# Designing a minibinder against a viral thioredoxin domain

Target, a thioredoxin domain-containing protein from a viral metagenome: MPALPLLTELRDRAHFAEVLQKNPGLFIVKFGAEWCGPCKKIEGLVHEWFEQTNEKVQCAVIDVDEAFDVYAFLKSKKMVNGIPAILCYEKGNINYVPNDVVIGADPEQVGAFFTRCLSKVM

Starting design, a 90-residue minibinder: GERIYSRAEARRLGVRFSRALFRRHGARLSPEDERILDRNLDRILERRPELTEAEIRDLFEILFYAFQPRVSPEPASEEEFEELFDEVMQ

This is the structural model for those sequences.
């Protein structure tokens, strides 16, 4: 299990802002959906990476069908252009622009993303 | 002065916009799409008893970018959004 409880909800932009304010070191959020085949392909890999995080990393798994306000906002600002998408925010970054992102279901790219991000706190 | 929309008006416009988006792509909101729309409209409008035109535009952007992948594999287009916005708000 991840060291911090996994977030499964980002109610709106106000809640997203609260999460960024309370960021313990890194906030890593994955956006996906039940109708998204590629999301399913990396689900296990992403879970394994989240299991390895420490108390400085807040992880989230968000269904875009339950998070219209946040996901549509990020998409409209071109921070994401599809799903699956995994974004990383470093502590102190209270802006919607992530410090790092991976889009798509390439396991090598996903692994590289996590390696880059977790090196900042581990 | 700037027009103010009630929550009920905003909800009706949001539904109308979503239906126009699907119709533009030769599709209809499925029963599941309608449930997702209703749930998200409730959440978005819960804290907004009244909306300005700018806030109506924000609502439509949310609906557009959230639903567009369900109706087209093509990237979302600002031109399409503007056309739909004008269509609904005329």
């Amino acid at each position: 299990m991840p060291a911090l409880p996994l977030l499964t909800e980002l109610r709106d932009r106000a809640h997203f802002a609260e999460v960024l304010q309370k960021n313990p070191g890194l906030f890593i959020v994955k956006f996906g959906a039940e109708w998204c085949g590629p999301c399913k392909k990396i689900e296990g890999l992403v879970h394994e990476w989240f299991e390895q995080t420490n108390e400085k990393v807040q992880c989230a798994v968000i269904d875009v069908d339950e998070a219209f306000d946040v996901y549509a906002f990020l998409k409209s600002k071109k921070m994401v252009n599809g799903i699956p998408a995994i974004l990383c925010y470093e502590k102190g970054n209270i802006n919607y622009v992530p410090n790092d992102v991976v889009i798509g279901a390439d396991p090598e790219q996903v692994g590289a993303f996590f390696t880059r991000c977790l090196s900042k706190v581990m | 002065g700037e027009r103010i929309y009630s929550r009920a008006e905003a909800r009706r416009l949001g539904v109308r916009f979503s239906r126009a988006l699907f119709r533009r792509h030769g599709a209809r909101l499925s029963p599941e799409d309608e449930r997702i729309l209703d749930r998200n409209l409730d959440r978005i409008l819960e804290r907004r008893p009244e909306l300005t035109e700018a806030e109506i535009r924000d609502l439509f952007e949310i609906l557009f970018y959230a639903f567009q992948p369900r109706v087209s594999p093509e990237p979302a287009s600002e031109e399409e959004f503007e056309e739909l916005f004008d269509e609904v708000m005329q």

The site centres on a helical stretch of the target carrying Phe68, Asp69, Tyr71, Ala72, Lys75 and Ser76. Around it lie the acidic loop residues Asp65 and Glu66, along with Arg11, Arg13, Trp35, Gly82 and Ile83. The binder meets this surface mainly with helices 2 and 3. All structures and binding effects here are computed estimates that experiments would have to confirm.

Each round makes one substitution in the incumbent, the best design so far.

## 1. D58E

Problem: Binder Asp58, in helix 3, forms a salt bridge with target Arg13 but lies near target Asp69. Is binding gained or reduced with D58E?

Solution: Gained, in the prediction, and D58E is carried forward. Glu58 keeps the bridge without the close approach to Asp69, so its extra length probably places the charge better. Elsewhere, binder Gln68 gains a hydrogen bond to target Lys75, and binder Arg47 is no longer close to the like-charged target Arg11.

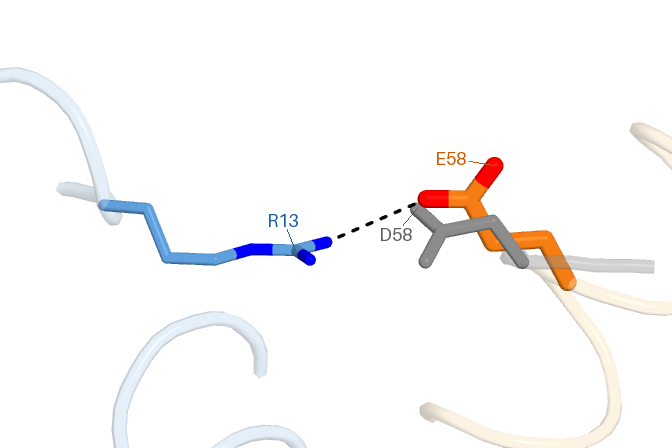
D58E beside target Arg13, with the old side chain gray, the new one orange and target residues blue. The close-ups each come from a single predicted structure, whose polar contacts are dashed; the text counts only contacts that most of the models share.

## 2. E58S

Problem: Binder Glu58 now pairs with target Arg13. Could E58S weaken the interaction?

Solution: Yes, it is predicted to weaken it greatly, so Glu58 stays. No reliable bound arrangement emerges. Serine is short and uncharged, and losing the salt bridge is a likely contributor.

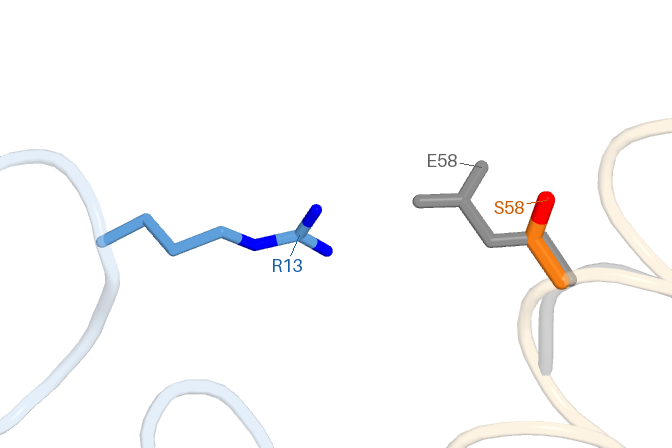
E58S laid onto the incumbent's pose, with target Arg13.

## 3. Y65D

Problem: Binder Tyr65, in helix 3, rests against target Ala72, Lys75 and Ser76. Could you say whether Y65D is likely to hurt the interaction?

Solution: Yes, the modelled harm is large, and Tyr65 is kept. The variant cannot be placed on the target with confidence. Aspartate might in principle pair with Lys75, but it presumably cannot replace a broad ring lying across the target helix.

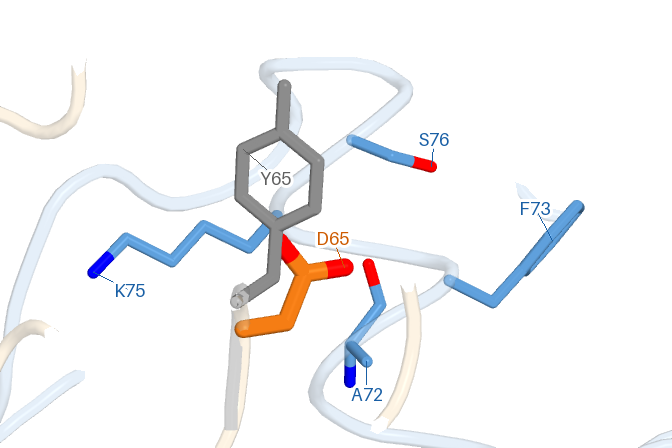
Y65D laid onto the incumbent's pose, with target Ala72, Phe73, Lys75 and Ser76.

## 4. A66I

Problem: Binder Ala66, in helix 3, touches the ring of target Phe68. Can A66I be regarded as beneficial for engaging the target?

Solution: No, it is computed to be highly detrimental and is discarded. The complex has no dependable geometry. Alanine's methyl group may already fill the available space, leaving no room for a branched side chain.

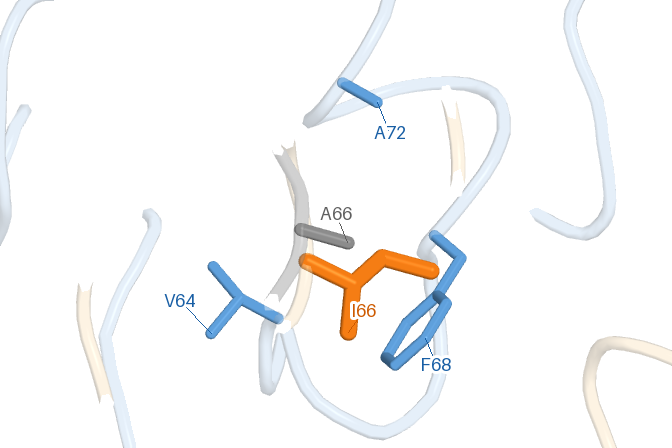
A66I laid onto the incumbent's pose, with target Val64, Phe68 and Ala72.

## 5. N40L

Problem: Binder Asn40, in helix 2, hydrogen-bonds to the backbone of target Asp65 and leans on target Phe68. Is the N40L variant going to bind worse?

Solution: Yes, it is expected to bind worse, and the incumbent stands. Its position on the target is uncertain. Leucine is similar in size to asparagine but cannot make the hydrogen bond, which may leave a target backbone group covered and unpaired.

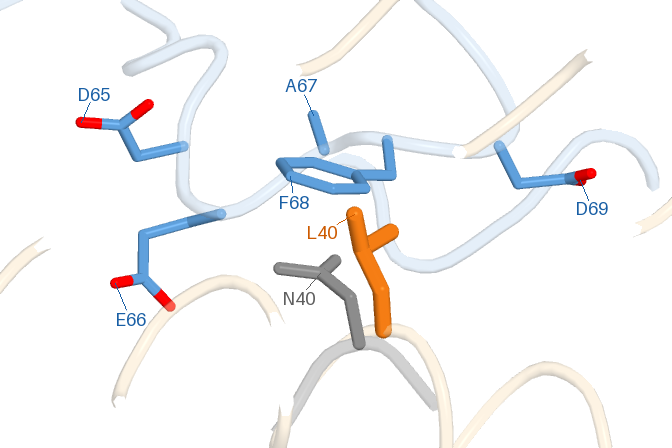
N40L laid onto the incumbent's pose, with target Asp65 through Asp69.

## 6. A66M

Problem: Binder Ala66 still sits against target Phe68. Is it true, as a colleague thinks, that A66M binds more poorly than the incumbent?

Solution: Yes, the prediction is far poorer, so alanine remains. Again no trustworthy complex results. Methionine is flexible and unbranched, so its failure alongside isoleucine suggests that bulk itself is the obstacle.

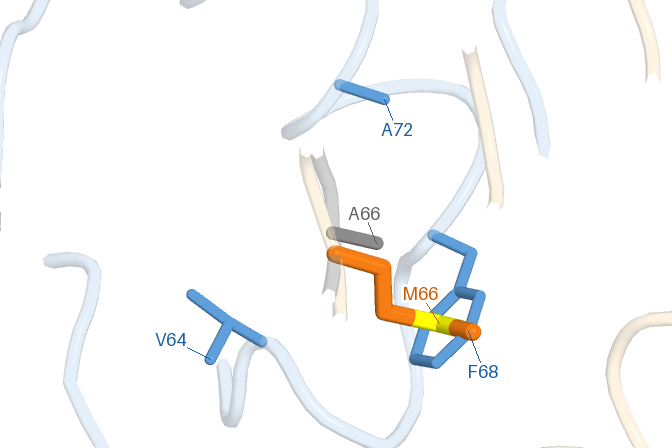
A66M laid onto the incumbent's pose, with target Val64, Phe68 and Ala72.

## 7. P69E

Problem: Binder Pro69, in helix 3, only grazes target Trp35, Tyr71 and Lys75. Is binding gained or reduced with P69E?

Solution: Gained, as modelled, and P69E joins the incumbent. Glu69 forms a salt bridge with Lys75, hydrogen-bonds to Tyr71 and the backbone of target Ile83, and packs against Lys75 and target Gly82. Its carboxylate appears to reach a cluster of hydrogen-bond donors that proline cannot use.

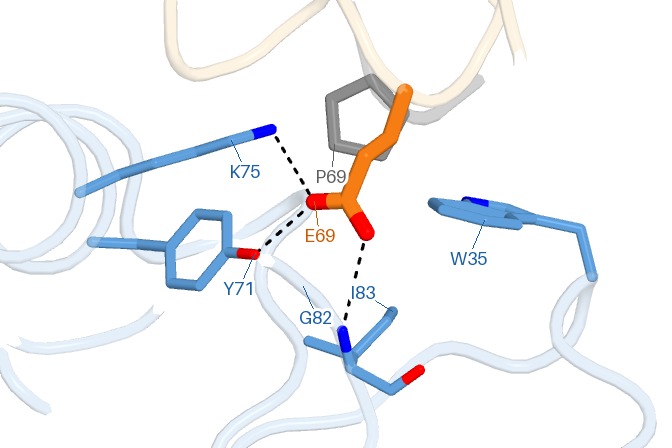
P69E with target Trp35, Tyr71, Lys75, Gly82 and Ile83.

## 8. E32R

Problem: Binder Glu32, in helix 2, has no lasting contact with the target. Could E32R weaken the interaction?

Solution: Unlikely; it is predicted to strengthen it, and E32R is adopted. Arg32 makes a salt bridge with target Asp65. Reversing the charge probably suits this acidic edge of the site, which also includes target Glu34.

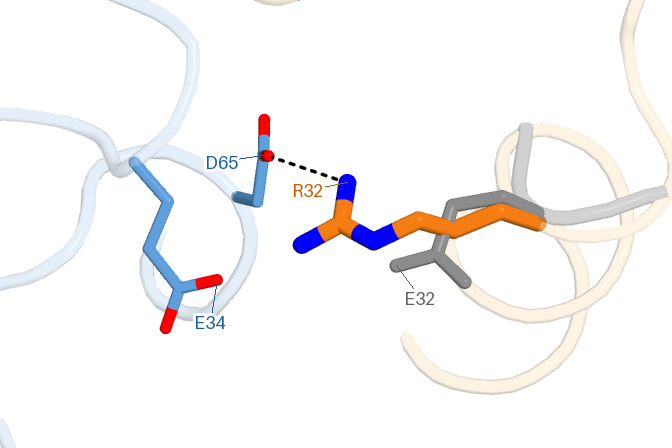
E32R with target Glu34 and Asp65.

## 9. R70L

Problem: Binder Arg70, in helix 3, lies against target Trp35 and forms a salt bridge with target Asp65. Would you say R70L is likely to hurt the interaction?

Solution: Yes, the computation says it hurts, and it is dropped. Leu70 still touches Trp35 but loses the bridge, suggesting that nonpolar contact alone is not enough here.

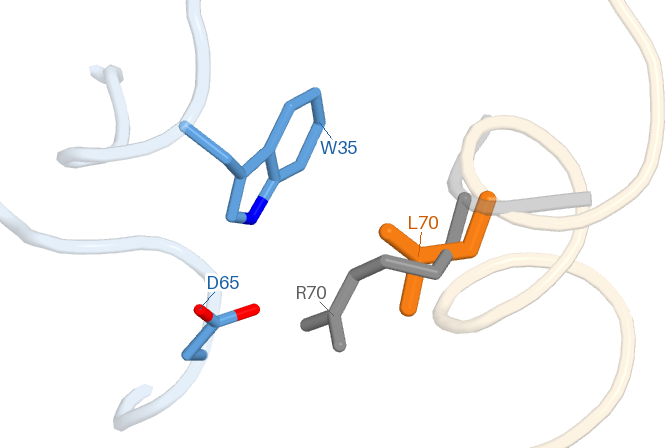
R70L with target Trp35 and Asp65.

## 10. R70K

Problem: Binder Arg70 still engages target Trp35 and Asp65. Can R70K be regarded as beneficial?

Solution: Yes, it is predicted to be beneficial and is carried forward. Lys70 preserves both the packing and the salt bridge, while binder Glu69 now also touches Trp35. The slimmer side chain may let its neighbour settle closer.

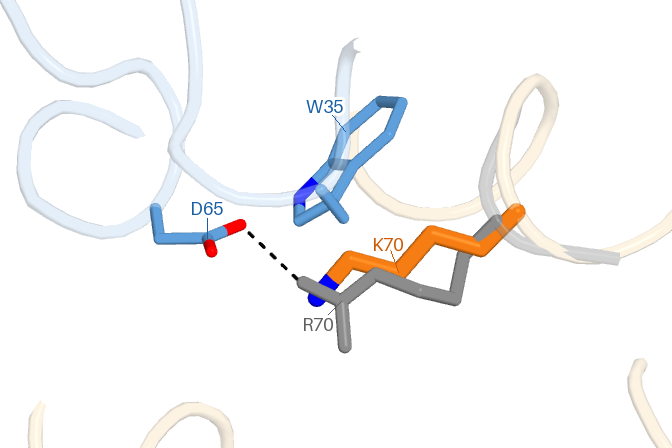
R70K with target Trp35 and Asp65.

## 11. N40V

Problem: Binder Asn40 holds the backbone of target Asp65 and contacts target Phe68. Is the N40V variant going to bind worse?

Solution: Yes, much worse by the computed estimate, so Asn40 stays. No convincing placement is found. Like leucine, valine cannot make the hydrogen bond, and its branching near the backbone may add a poor fit in the helix.

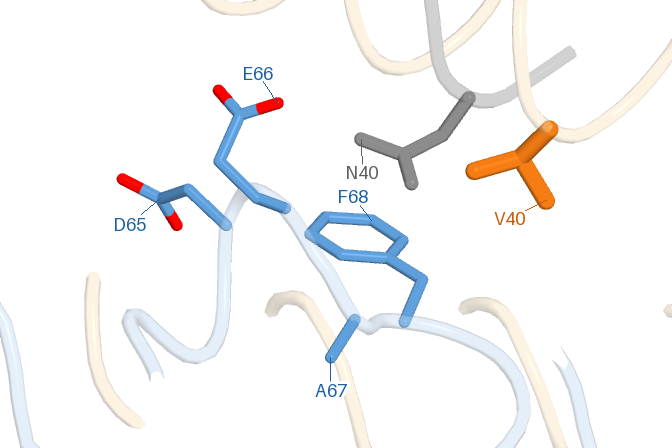
N40V laid onto the incumbent's pose, with target Asp65 through Phe68.

## 12. E58K

Problem: Binder Glu58 bridges to target Arg13. Is a colleague justified in thinking that E58K binds more poorly than the incumbent?

Solution: Yes, predicted binding falls, and glutamate is retained. Lys58 finds no stable partner, and binder Arg47 loses its salt bridge with target Asp12. A positive charge presumably suits Arg13 poorly, though the contacts do not explain why serine's setback was larger.

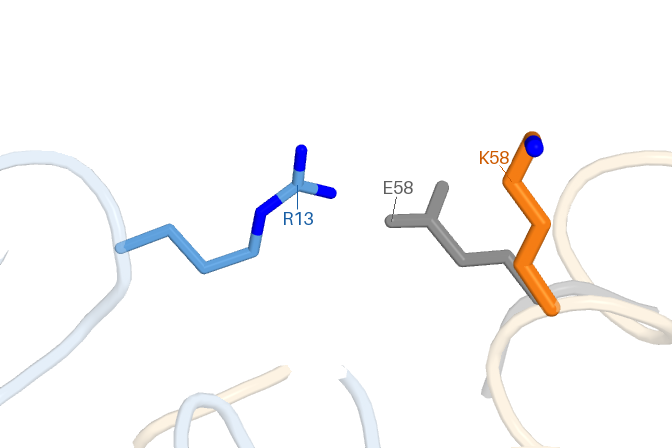
E58K with target Arg13.

## 13. E69N

Problem: Binder Glu69 pairs with target Lys75, hydrogen-bonds to Tyr71 and the Ile83 backbone, and touches Trp35 and Gly82. Is binding gained or reduced with E69N?

Solution: Reduced, in the model, so Glu69 remains. Asn69 hydrogen-bonds to Tyr71 and Lys75 but gives up the salt bridge and the contacts with Trp35, Gly82 and Ile83. The bridge from binder Arg47 to target Asp12 also disappears. Both length and charge seem to matter at position 69.

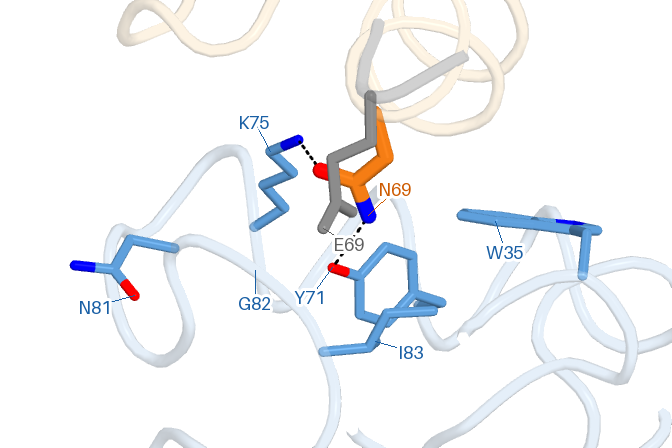
E69N with target Trp35, Tyr71, Lys75, Asn81, Gly82 and Ile83.

## 14. K70Y

Problem: Binder Lys70 rests on target Trp35 and pairs with target Asp65. Could K70Y weaken the interaction?

Solution: Yes, it is expected to, and lysine is kept. Tyr70 offers Asp65 only a hydrogen bond, and neither it nor binder Glu69 packs against Trp35. Binder Arg43 gains packing against target Glu66, but binder Arg32 loses a salt bridge with target Glu34. As with leucine, the missing positive charge is a likely cause.

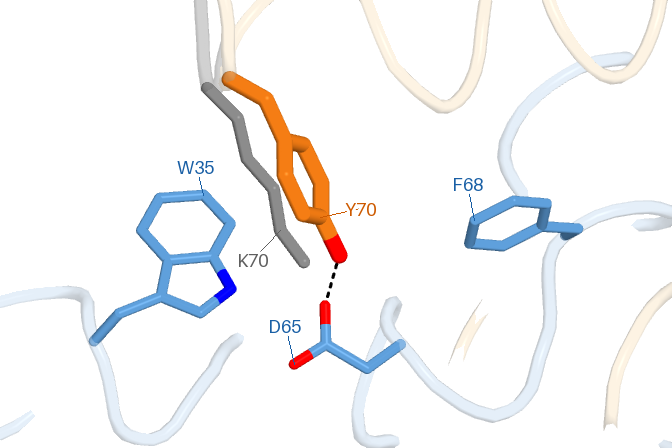
K70Y with target Trp35, Asp65 and Phe68.

## 15. R43H

Problem: Binder Arg43, in helix 2, forms a salt bridge with target Glu66 and hydrogen-bonds to its backbone. Could you tell me whether R43H is likely to hurt the interaction?

Solution: Yes, it is predicted to hurt, and the incumbent is unchanged. His43 makes no persistent target contact, probably because histidine is shorter and mostly uncharged at neutral pH.

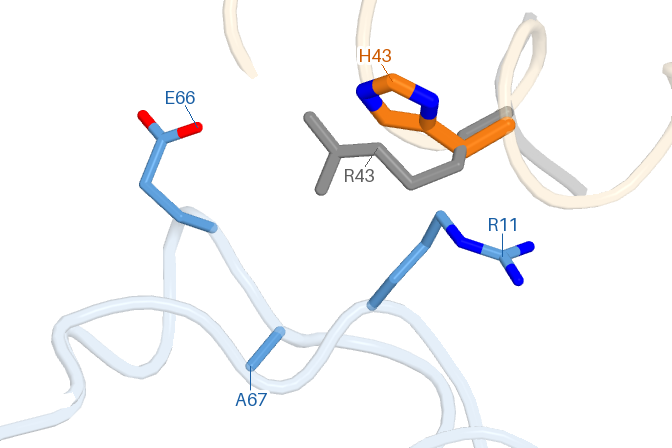
R43H with target Arg11, Glu66 and Ala67.

## 16. F67I

Problem: Binder Phe67, in helix 3, packs against target Phe68. Can F67I be regarded as beneficial?

Solution: Yes, it is computed to be beneficial and is adopted. Ile67 packs against the same ring. A smaller hydrophobic side chain may fit more comfortably, but the contacts alone do not explain the gain.

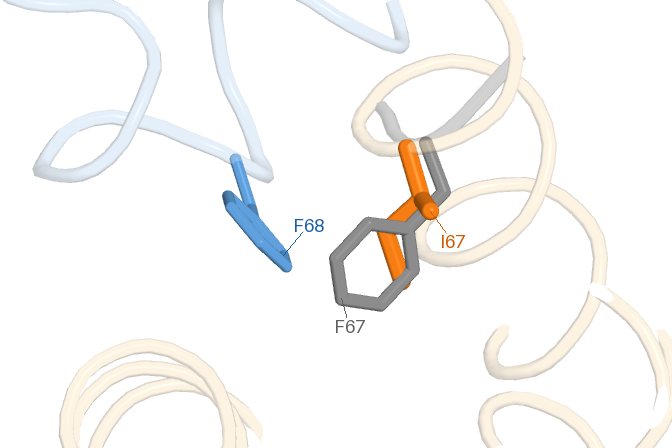
F67I with target Phe68.

## The resulting design

The best design carries E32R+D58E+F67I+P69E+R70K. It is predicted to bind far better than the starting design, and its interface is modelled with confidence.

Final sequence: GERIYSRAEARRLGVRFSRALFRRHGARLSPRDERILDRNLDRILERRPELTEAEIRELFEILFYAIQEKVSPEPASEEEFEELFDEVMQ

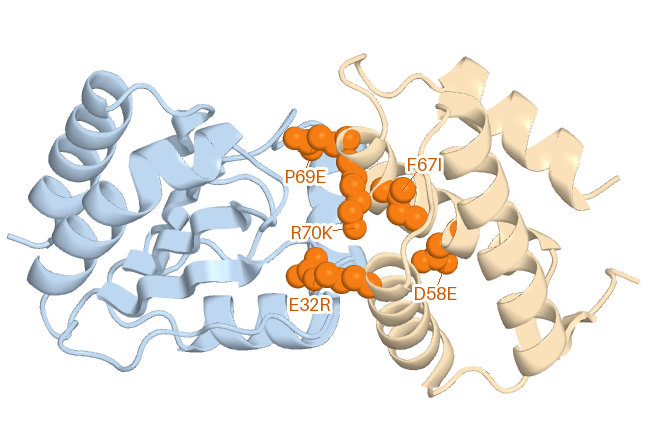
The final complex, with the target pale blue, the binder pale orange and the side chains that differ from the start as orange spheres.

## What this target wants from a binder

The predictions favor a close nonpolar fit around target Phe68, supplied by binder Ile36, Ile62, Leu63, Ala66 and Ile67. Position 66 does best small, and position 67 prefers isoleucine to phenylalanine. Binder Asn40 adds packing and hydrogen bonds to the backbone of target Asp65 and Phe68, while binder Tyr65 covers target Ala72, Lys75 and Ser76.

Around this core, they favor long side chains of complementary charge. Binder Glu58 meets target Arg13, and binder Glu69 reaches target Lys75, Tyr71 and the Ile83 backbone. The target's acidic loop takes binder Arg32 and Lys70 at Asp65, and Arg39 at Glu66. Binder Arg43 also holds the Glu66 backbone, though in the final model it packs against target Arg11 and no longer forms the salt bridge.

The largest predicted losses come from bulk at binder position 66, aspartate at 65, serine at 58 and valine at 40. The predictions also argue against leucine at 40, histidine at 43, lysine at 58, asparagine at 69 and uncharged side chains at 70.